Sequence changes in a minibinder against the Yersinia pestis arginine repressor

The target, the arginine repressor: MRNPAKQEDLIKAFKALLKEEKFSSQGEIVLALQEEGFENINQSKVSRMLTKFGAVRTRNAKMEMVYCLPAELGVPTTSSPLKNLVLDVDYNDSVVVINTSPGAAQLIARLLDSLGKAEGILGSIAGDDTIFTTPARGFTVKQLHEAILRLFEQEL

The starting binder, 92 residues long: GNSLAEAARALGKEGLIDYLREEEEIPFDEIFLRIMKDFGLKEEEDLNPKEQREYIAFMQAMFDEFLRLKRQGYSFDEIYEKVREKAKEYLQ

The binder initially meets the target mainly through its second and third helices. These cover a nonpolar patch formed by target P81, L82, L85, L107 and L111, bordered by polar residues such as S80, R110 and D128. All structures and outcomes here are computed rather than measured, so real binding may differ. Each round is compared with the baseline, the best design so far.

Q: Round 1 is L16->Y, at a binder loop residue with no consistent target contact. Is the variant predicted to bind more tightly or more loosely than the baseline?

A: Neither; predicted affinity is about the same, and L16 stays. The binder's placement shifts, but tyrosine also finds no lasting partner, which probably explains the lack of effect.

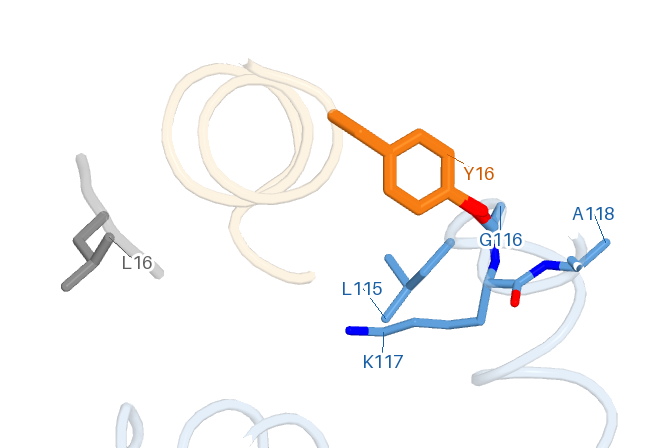
L16->Y, with the old side chain in gray, the new one in orange, and target L115, G116, K117 and A118 in blue. Only one of the repeated predictions is pictured each time, with dashes for its possible hydrogen bonds; the text goes by what most predictions agree on, which may be fewer bonds.

Q: Round 2 is M59->K. In binder helix 3, M59 rests against target P81, L82, L85 and L107. How does this alter the modelled interaction?

A: It is greatly diminished, and M59 stays. The variant cannot be placed reliably on the target. A likely cause is the cost of burying lysine's charge among nonpolar side chains.

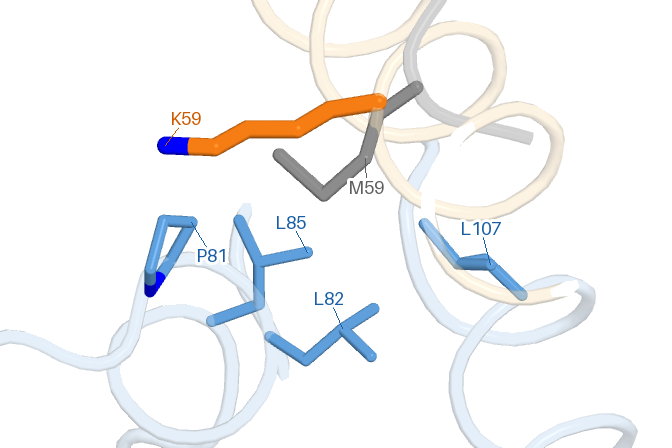
M59->K laid onto the earlier pose, with target P81, L82, L85 and L107.

Q: Round 3 is L4->E, in binder helix 1, where the leucine has no stable contact with the target. Is the prediction better, worse or a tie?

A: Better, and E4 enters the baseline. The binder settles differently, but glutamate makes no stable contact either, so its contacts do not explain the gain.

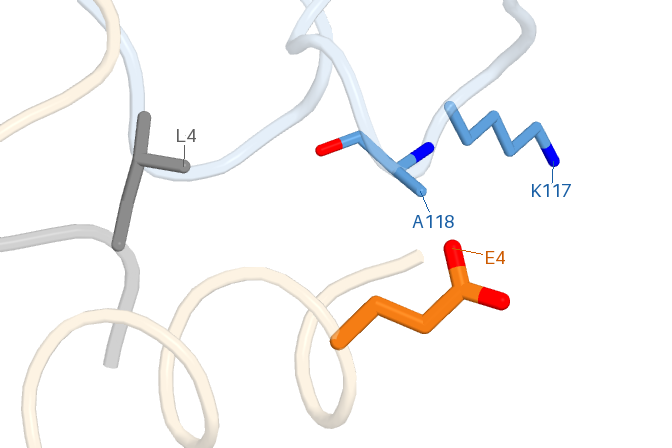
L4->E, shown with target K117 and A118.

Q: Round 4 is E24->D. In binder helix 2, E24 only grazes target K83, R150, L151 and E153. Is tighter or looser binding expected?

A: Neither; expected affinity roughly matches the baseline, which keeps E24. The shorter aspartate has no regular partner, while binder I17 gains contact with target A147 and binder D29 hydrogen-bonds to target S80. The glutamate's faint contacts seem to be worth little.

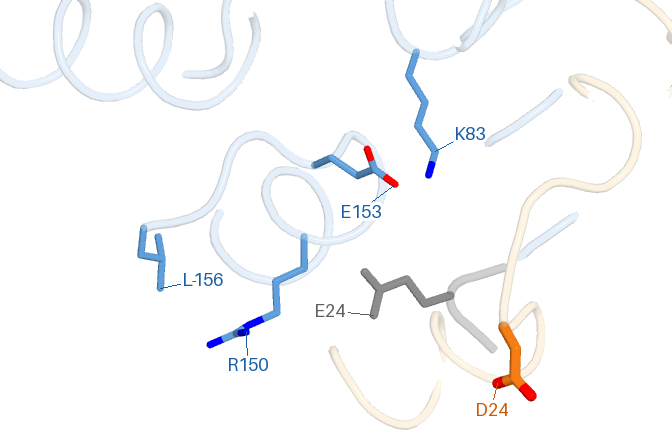
E24->D, shown with target K83, R150, E153 and L156.

Q: Round 5 is I56->V. In binder helix 3, I56 lies against target L85, G103 and A104. What happens to the predicted interaction?

A: It is diminished, and I56 stays. Valine keeps only the contact with A104. Being one carbon smaller, it probably leaves part of this nonpolar surface uncovered.

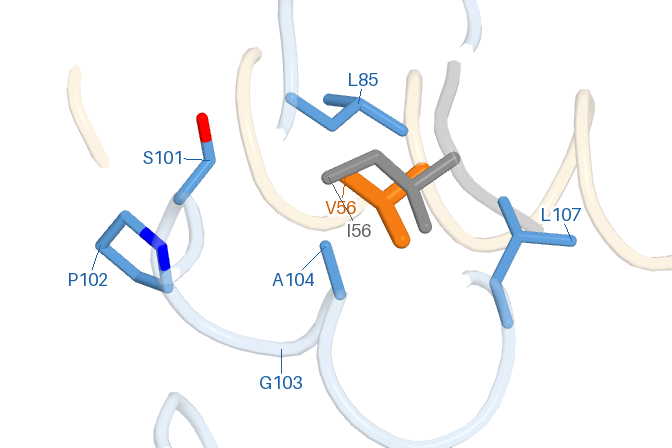
I56->V, shown with target L85, G103, A104 and their neighbours.

Q: Round 6 is F28->Y, at a ring in binder helix 2 that leans on target L82. Does the prediction come out better, worse or tied?

A: Far worse, so F28 remains. No dependable binding arrangement emerges. Tyrosine adds only a hydroxyl, which may lack room or a hydrogen-bond partner here.

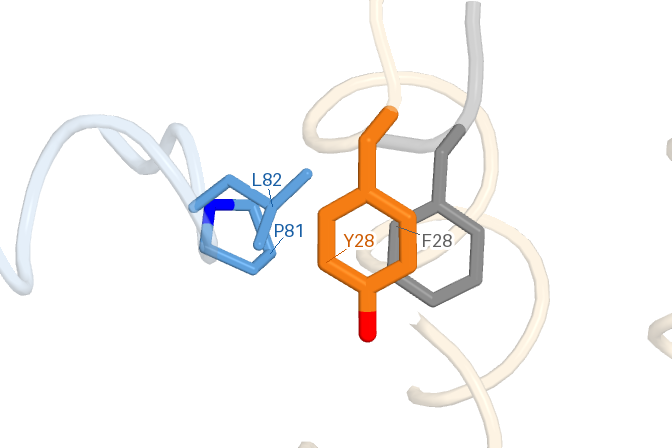
F28->Y laid onto the earlier pose, with target P81 and L82.

Q: Round 7 is L33->P. In binder helix 2, L33 touches target S79 and P81. Is modelled binding tighter or looser?

A: Far looser in the model, and L33 stays. Where the variant would sit is uncertain. Proline lacks the backbone hydrogen that a helix uses for bonding, so it may distort the segment carrying binder F28, D29 and F32.

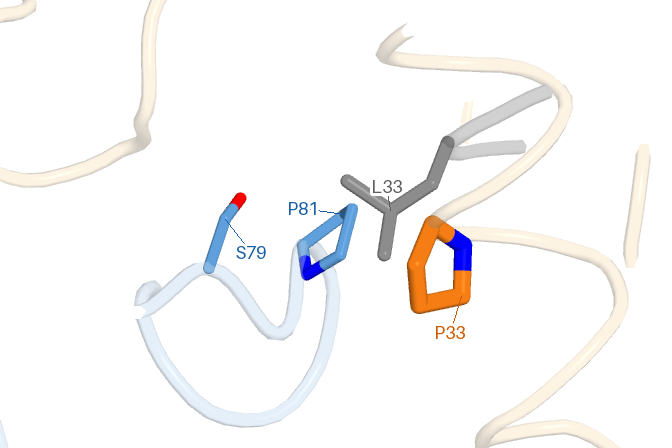
L33->P laid onto the earlier pose, with target S79 and P81.

Q: Round 8 is E24->I, replacing the binder glutamate that skims target K83, R150, L151 and E153. How does the computed interaction respond?

A: It is enhanced, and I24 is carried forward. The binder repositions, with I24 against target L111. Binder L20 moves from target A147 to S114 and L115, and binder I17 reaches A147. Binder L16 and I26 lose target F139 and K83, respectively. Neither acid at position 24 engages the target firmly, so the gain plausibly comes from a nonpolar side chain joining the leucine patch, along with the repacking around it.

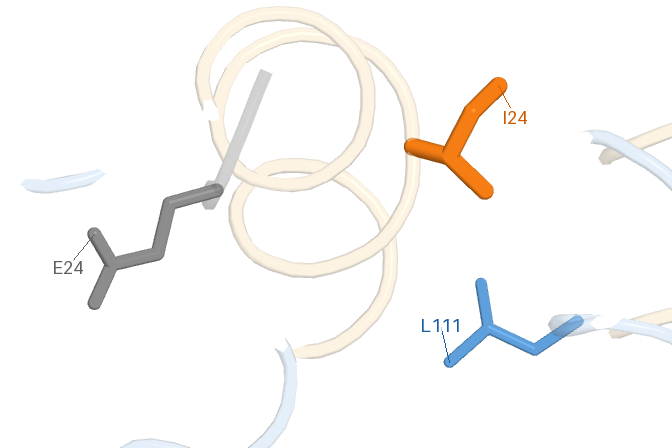
E24->I, shown with target L111.

Q: Round 9 is E4->L, restoring the starting residue where the binder's glutamate has no lasting target contact. Is the predicted result better, worse or a tie?

A: A tie, so E4 stays. Leucine brushes target S114, binder E25 forms a salt bridge with target K83, and binder D64 settles against target R110. Glutamate's advantage in round 3 apparently depends on the rest of the design.

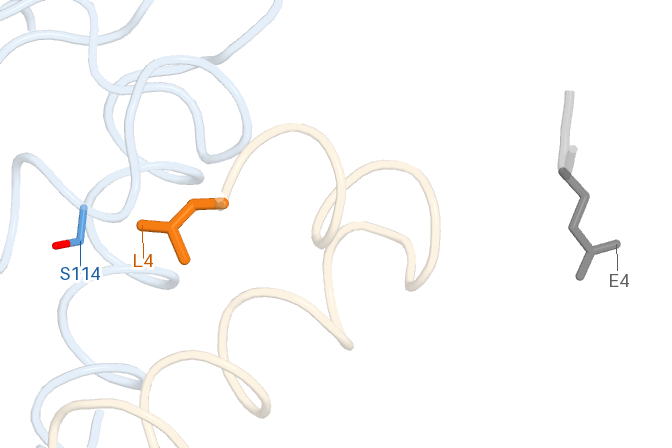
E4->L, shown with target S114.

Q: Round 10 is D64->N. In binder helix 3, D64 forms a salt bridge with target R110. Is the variant expected to be a tighter or a looser binder?

A: Neither; computed affinity is similar, and D64 stays. Asparagine hydrogen-bonds to R110, suggesting that a neutral polar partner serves about as well as a charged one.

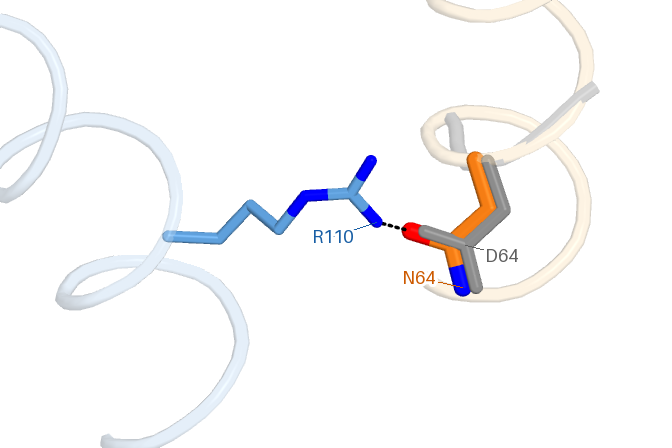
D64->N, shown with target R110.

Q: Round 11 is M59->F, at the binder methionine nestled among target P81, L82, L85 and L107. What is the effect on the modelled interaction?

A: It is sharply diminished, and M59 is retained. The model finds no convincing placement for the variant. Phenylalanine is nonpolar but bulky and rigid. Taken with the lysine result, this suggests that the pocket needs both methionine's neutrality and its slim, flexible shape.

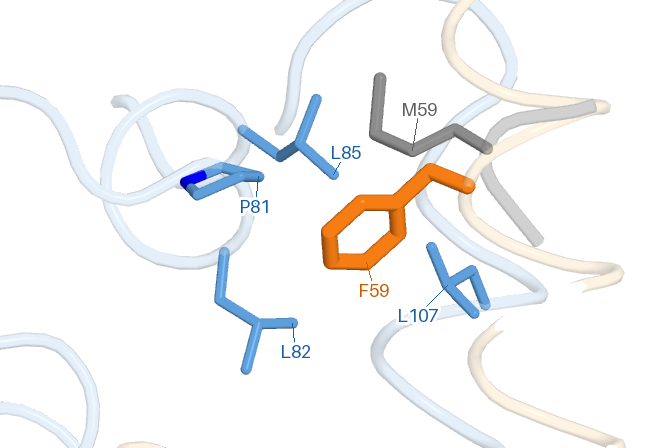
M59->F, shown with target P81, L82, L85 and L107.

Q: Round 12 is I17->L + E25->A + Q52->H. Binder loop residue I17 contacts target A147 and L151, E25 in helix 2 lies against target K83, and Q52 in helix 3 just reaches target S101. Is the prediction better, worse or a tie?

A: Better, and all three join the baseline. The binder shifts, with L17 fitting against target E119, I121, A147 and I148 and making a backbone hydrogen bond to E119. A25 meets target L111, while H52 only grazes target L85 and S101. Binder L16 gains target F139, L144 and A147, whereas binder L20 and L33 lose target S114 and S79, respectively. Broader nonpolar contact may explain the gain, but no single change can be credited.

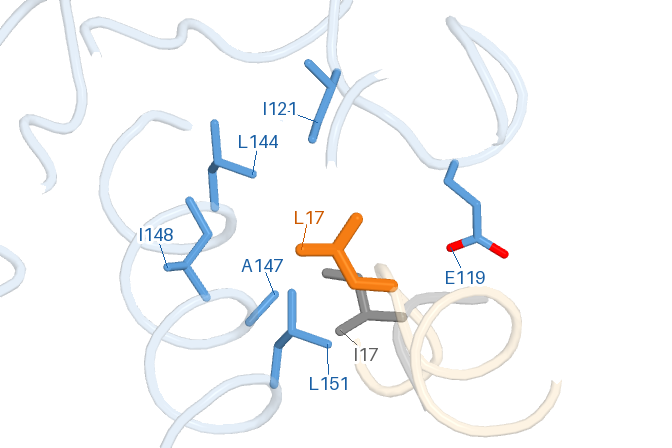
I17->L, shown with target E119, I121, L144, A147, I148 and L151.

Q: Round 13 is D29->F. In binder helix 2, D29 lies along target S80, P81 and L82, hydrogen-bonding to S80 and the L82 backbone. Is predicted binding tighter or looser?

A: It is predicted to be far looser, and D29 stays. Phenylalanine still touches S80 and P81 but makes neither hydrogen bond. Binder I24, F28 and L67 also lose target L111, L82 and R110, respectively. The polar bonds probably help hold the wider interface in register.

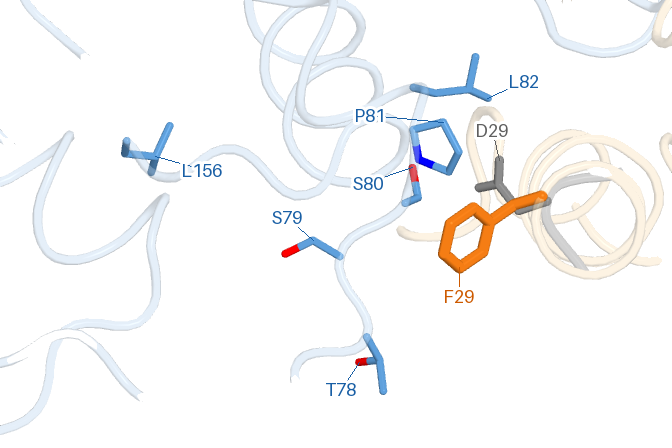
D29->F, shown with target S80, P81, L82 and their neighbours.

Q: Round 14 is R71->H. In binder helix 3, R71 sits near target R110, another positive charge. How does this alter the expected interaction?

A: It is essentially unaltered, and R71 stays. Histidine lightly touches target S114 and L115. Binder R9 gains a salt bridge to target E119 and a hydrogen bond to the A118 backbone, and binder L16 reaches target Q143. The neighbouring positive charges apparently cost little, perhaps because water screens them.

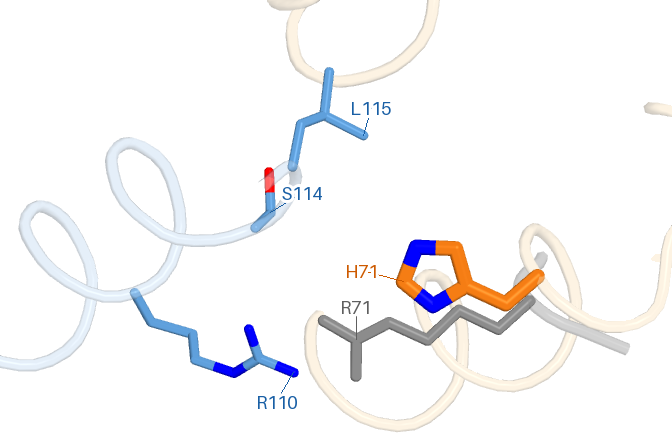
R71->H, shown with target R110, S114 and L115.

Q: Round 15 is D29->E, at the binder aspartate that rests on target S80 through L82 and hydrogen-bonds at both ends of that stretch. Is the computed result better, worse or tied?

A: Tied, so D29 remains. Glutamate preserves those contacts and both bonds. Binder L16 and L20 gain target Q143 and E119, respectively, and binder R71 hydrogen-bonds to the backbone of target S114. Set beside phenylalanine, this suggests that accepting hydrogen bonds matters more here than exact length.

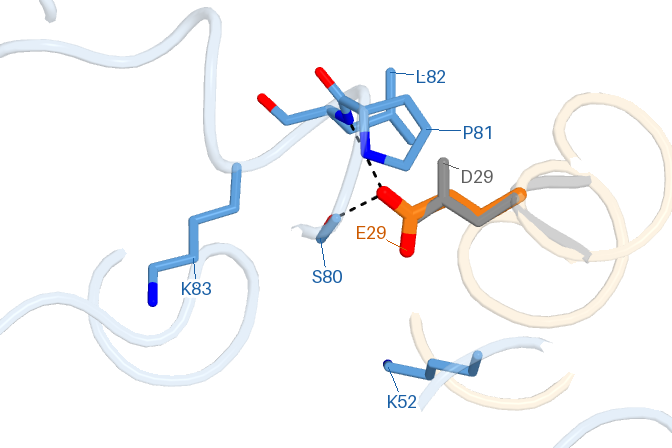
D29->E, shown with target K52, S80, P81, L82 and K83.

Q: Round 16 is L16->P. Binder L16 now contacts target G120, F139, L144 and A147, with a backbone hydrogen bond to R150. Is tighter or looser binding predicted?

A: Neither; predicted affinity stays near the baseline, which keeps L16. Proline only skims target E119, and binder L33 regains target S79. The contacts do not explain why so much can be lost at so little cost, though a loop often accepts proline more readily than a helix does.

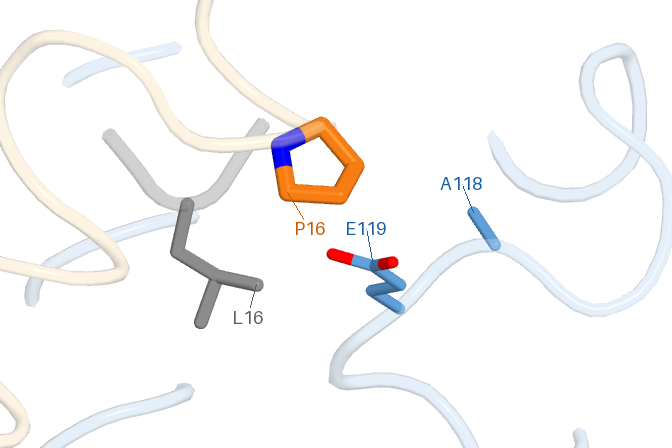
L16->P, shown with target A118 and E119.

The best design overall comes from round 12 and carries L4->E + I17->L + E24->I + E25->A + Q52->H. Its predicted binding is far better than that of the start, and its interface is modelled with confidence.

Its sequence: GNSEAEAARALGKEGLLDYLREEIAIPFDEIFLRIMKDFGLKEEEDLNPKEHREYIAFMQAMFDEFLRLKRQGYSFDEIYEKVREKAKEYLQ

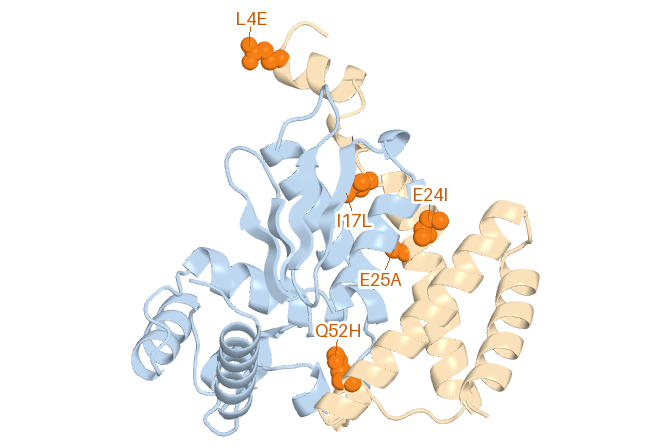
The whole final complex, with the target in pale blue, the binder in pale orange, and side chains that differ from the start as orange spheres.

The predictions favor a binder that closely fits the target's nonpolar patch. That means flexible methionine at binder position 59, isoleucine rather than valine at 56, phenylalanine at 28 and leucine at 33. Beside them, position 29 needs a hydrogen-bond acceptor, aspartate or glutamate, for target S80 and the L82 backbone.

They also favor extending the nonpolar contact, with binder I24 against target L111. Binder A25 beside it and binder L17 near target I121 and I148 fit this pattern, though they are supported only as part of a combined change. Binder positions 16, 64 and 71 tolerate the alternatives tried. The changes the predictions argue against most strongly are lysine or a bulky ring at 59, an added hydroxyl at 28, proline in the helix at 33, and a nonpolar ring in place of the acid at 29.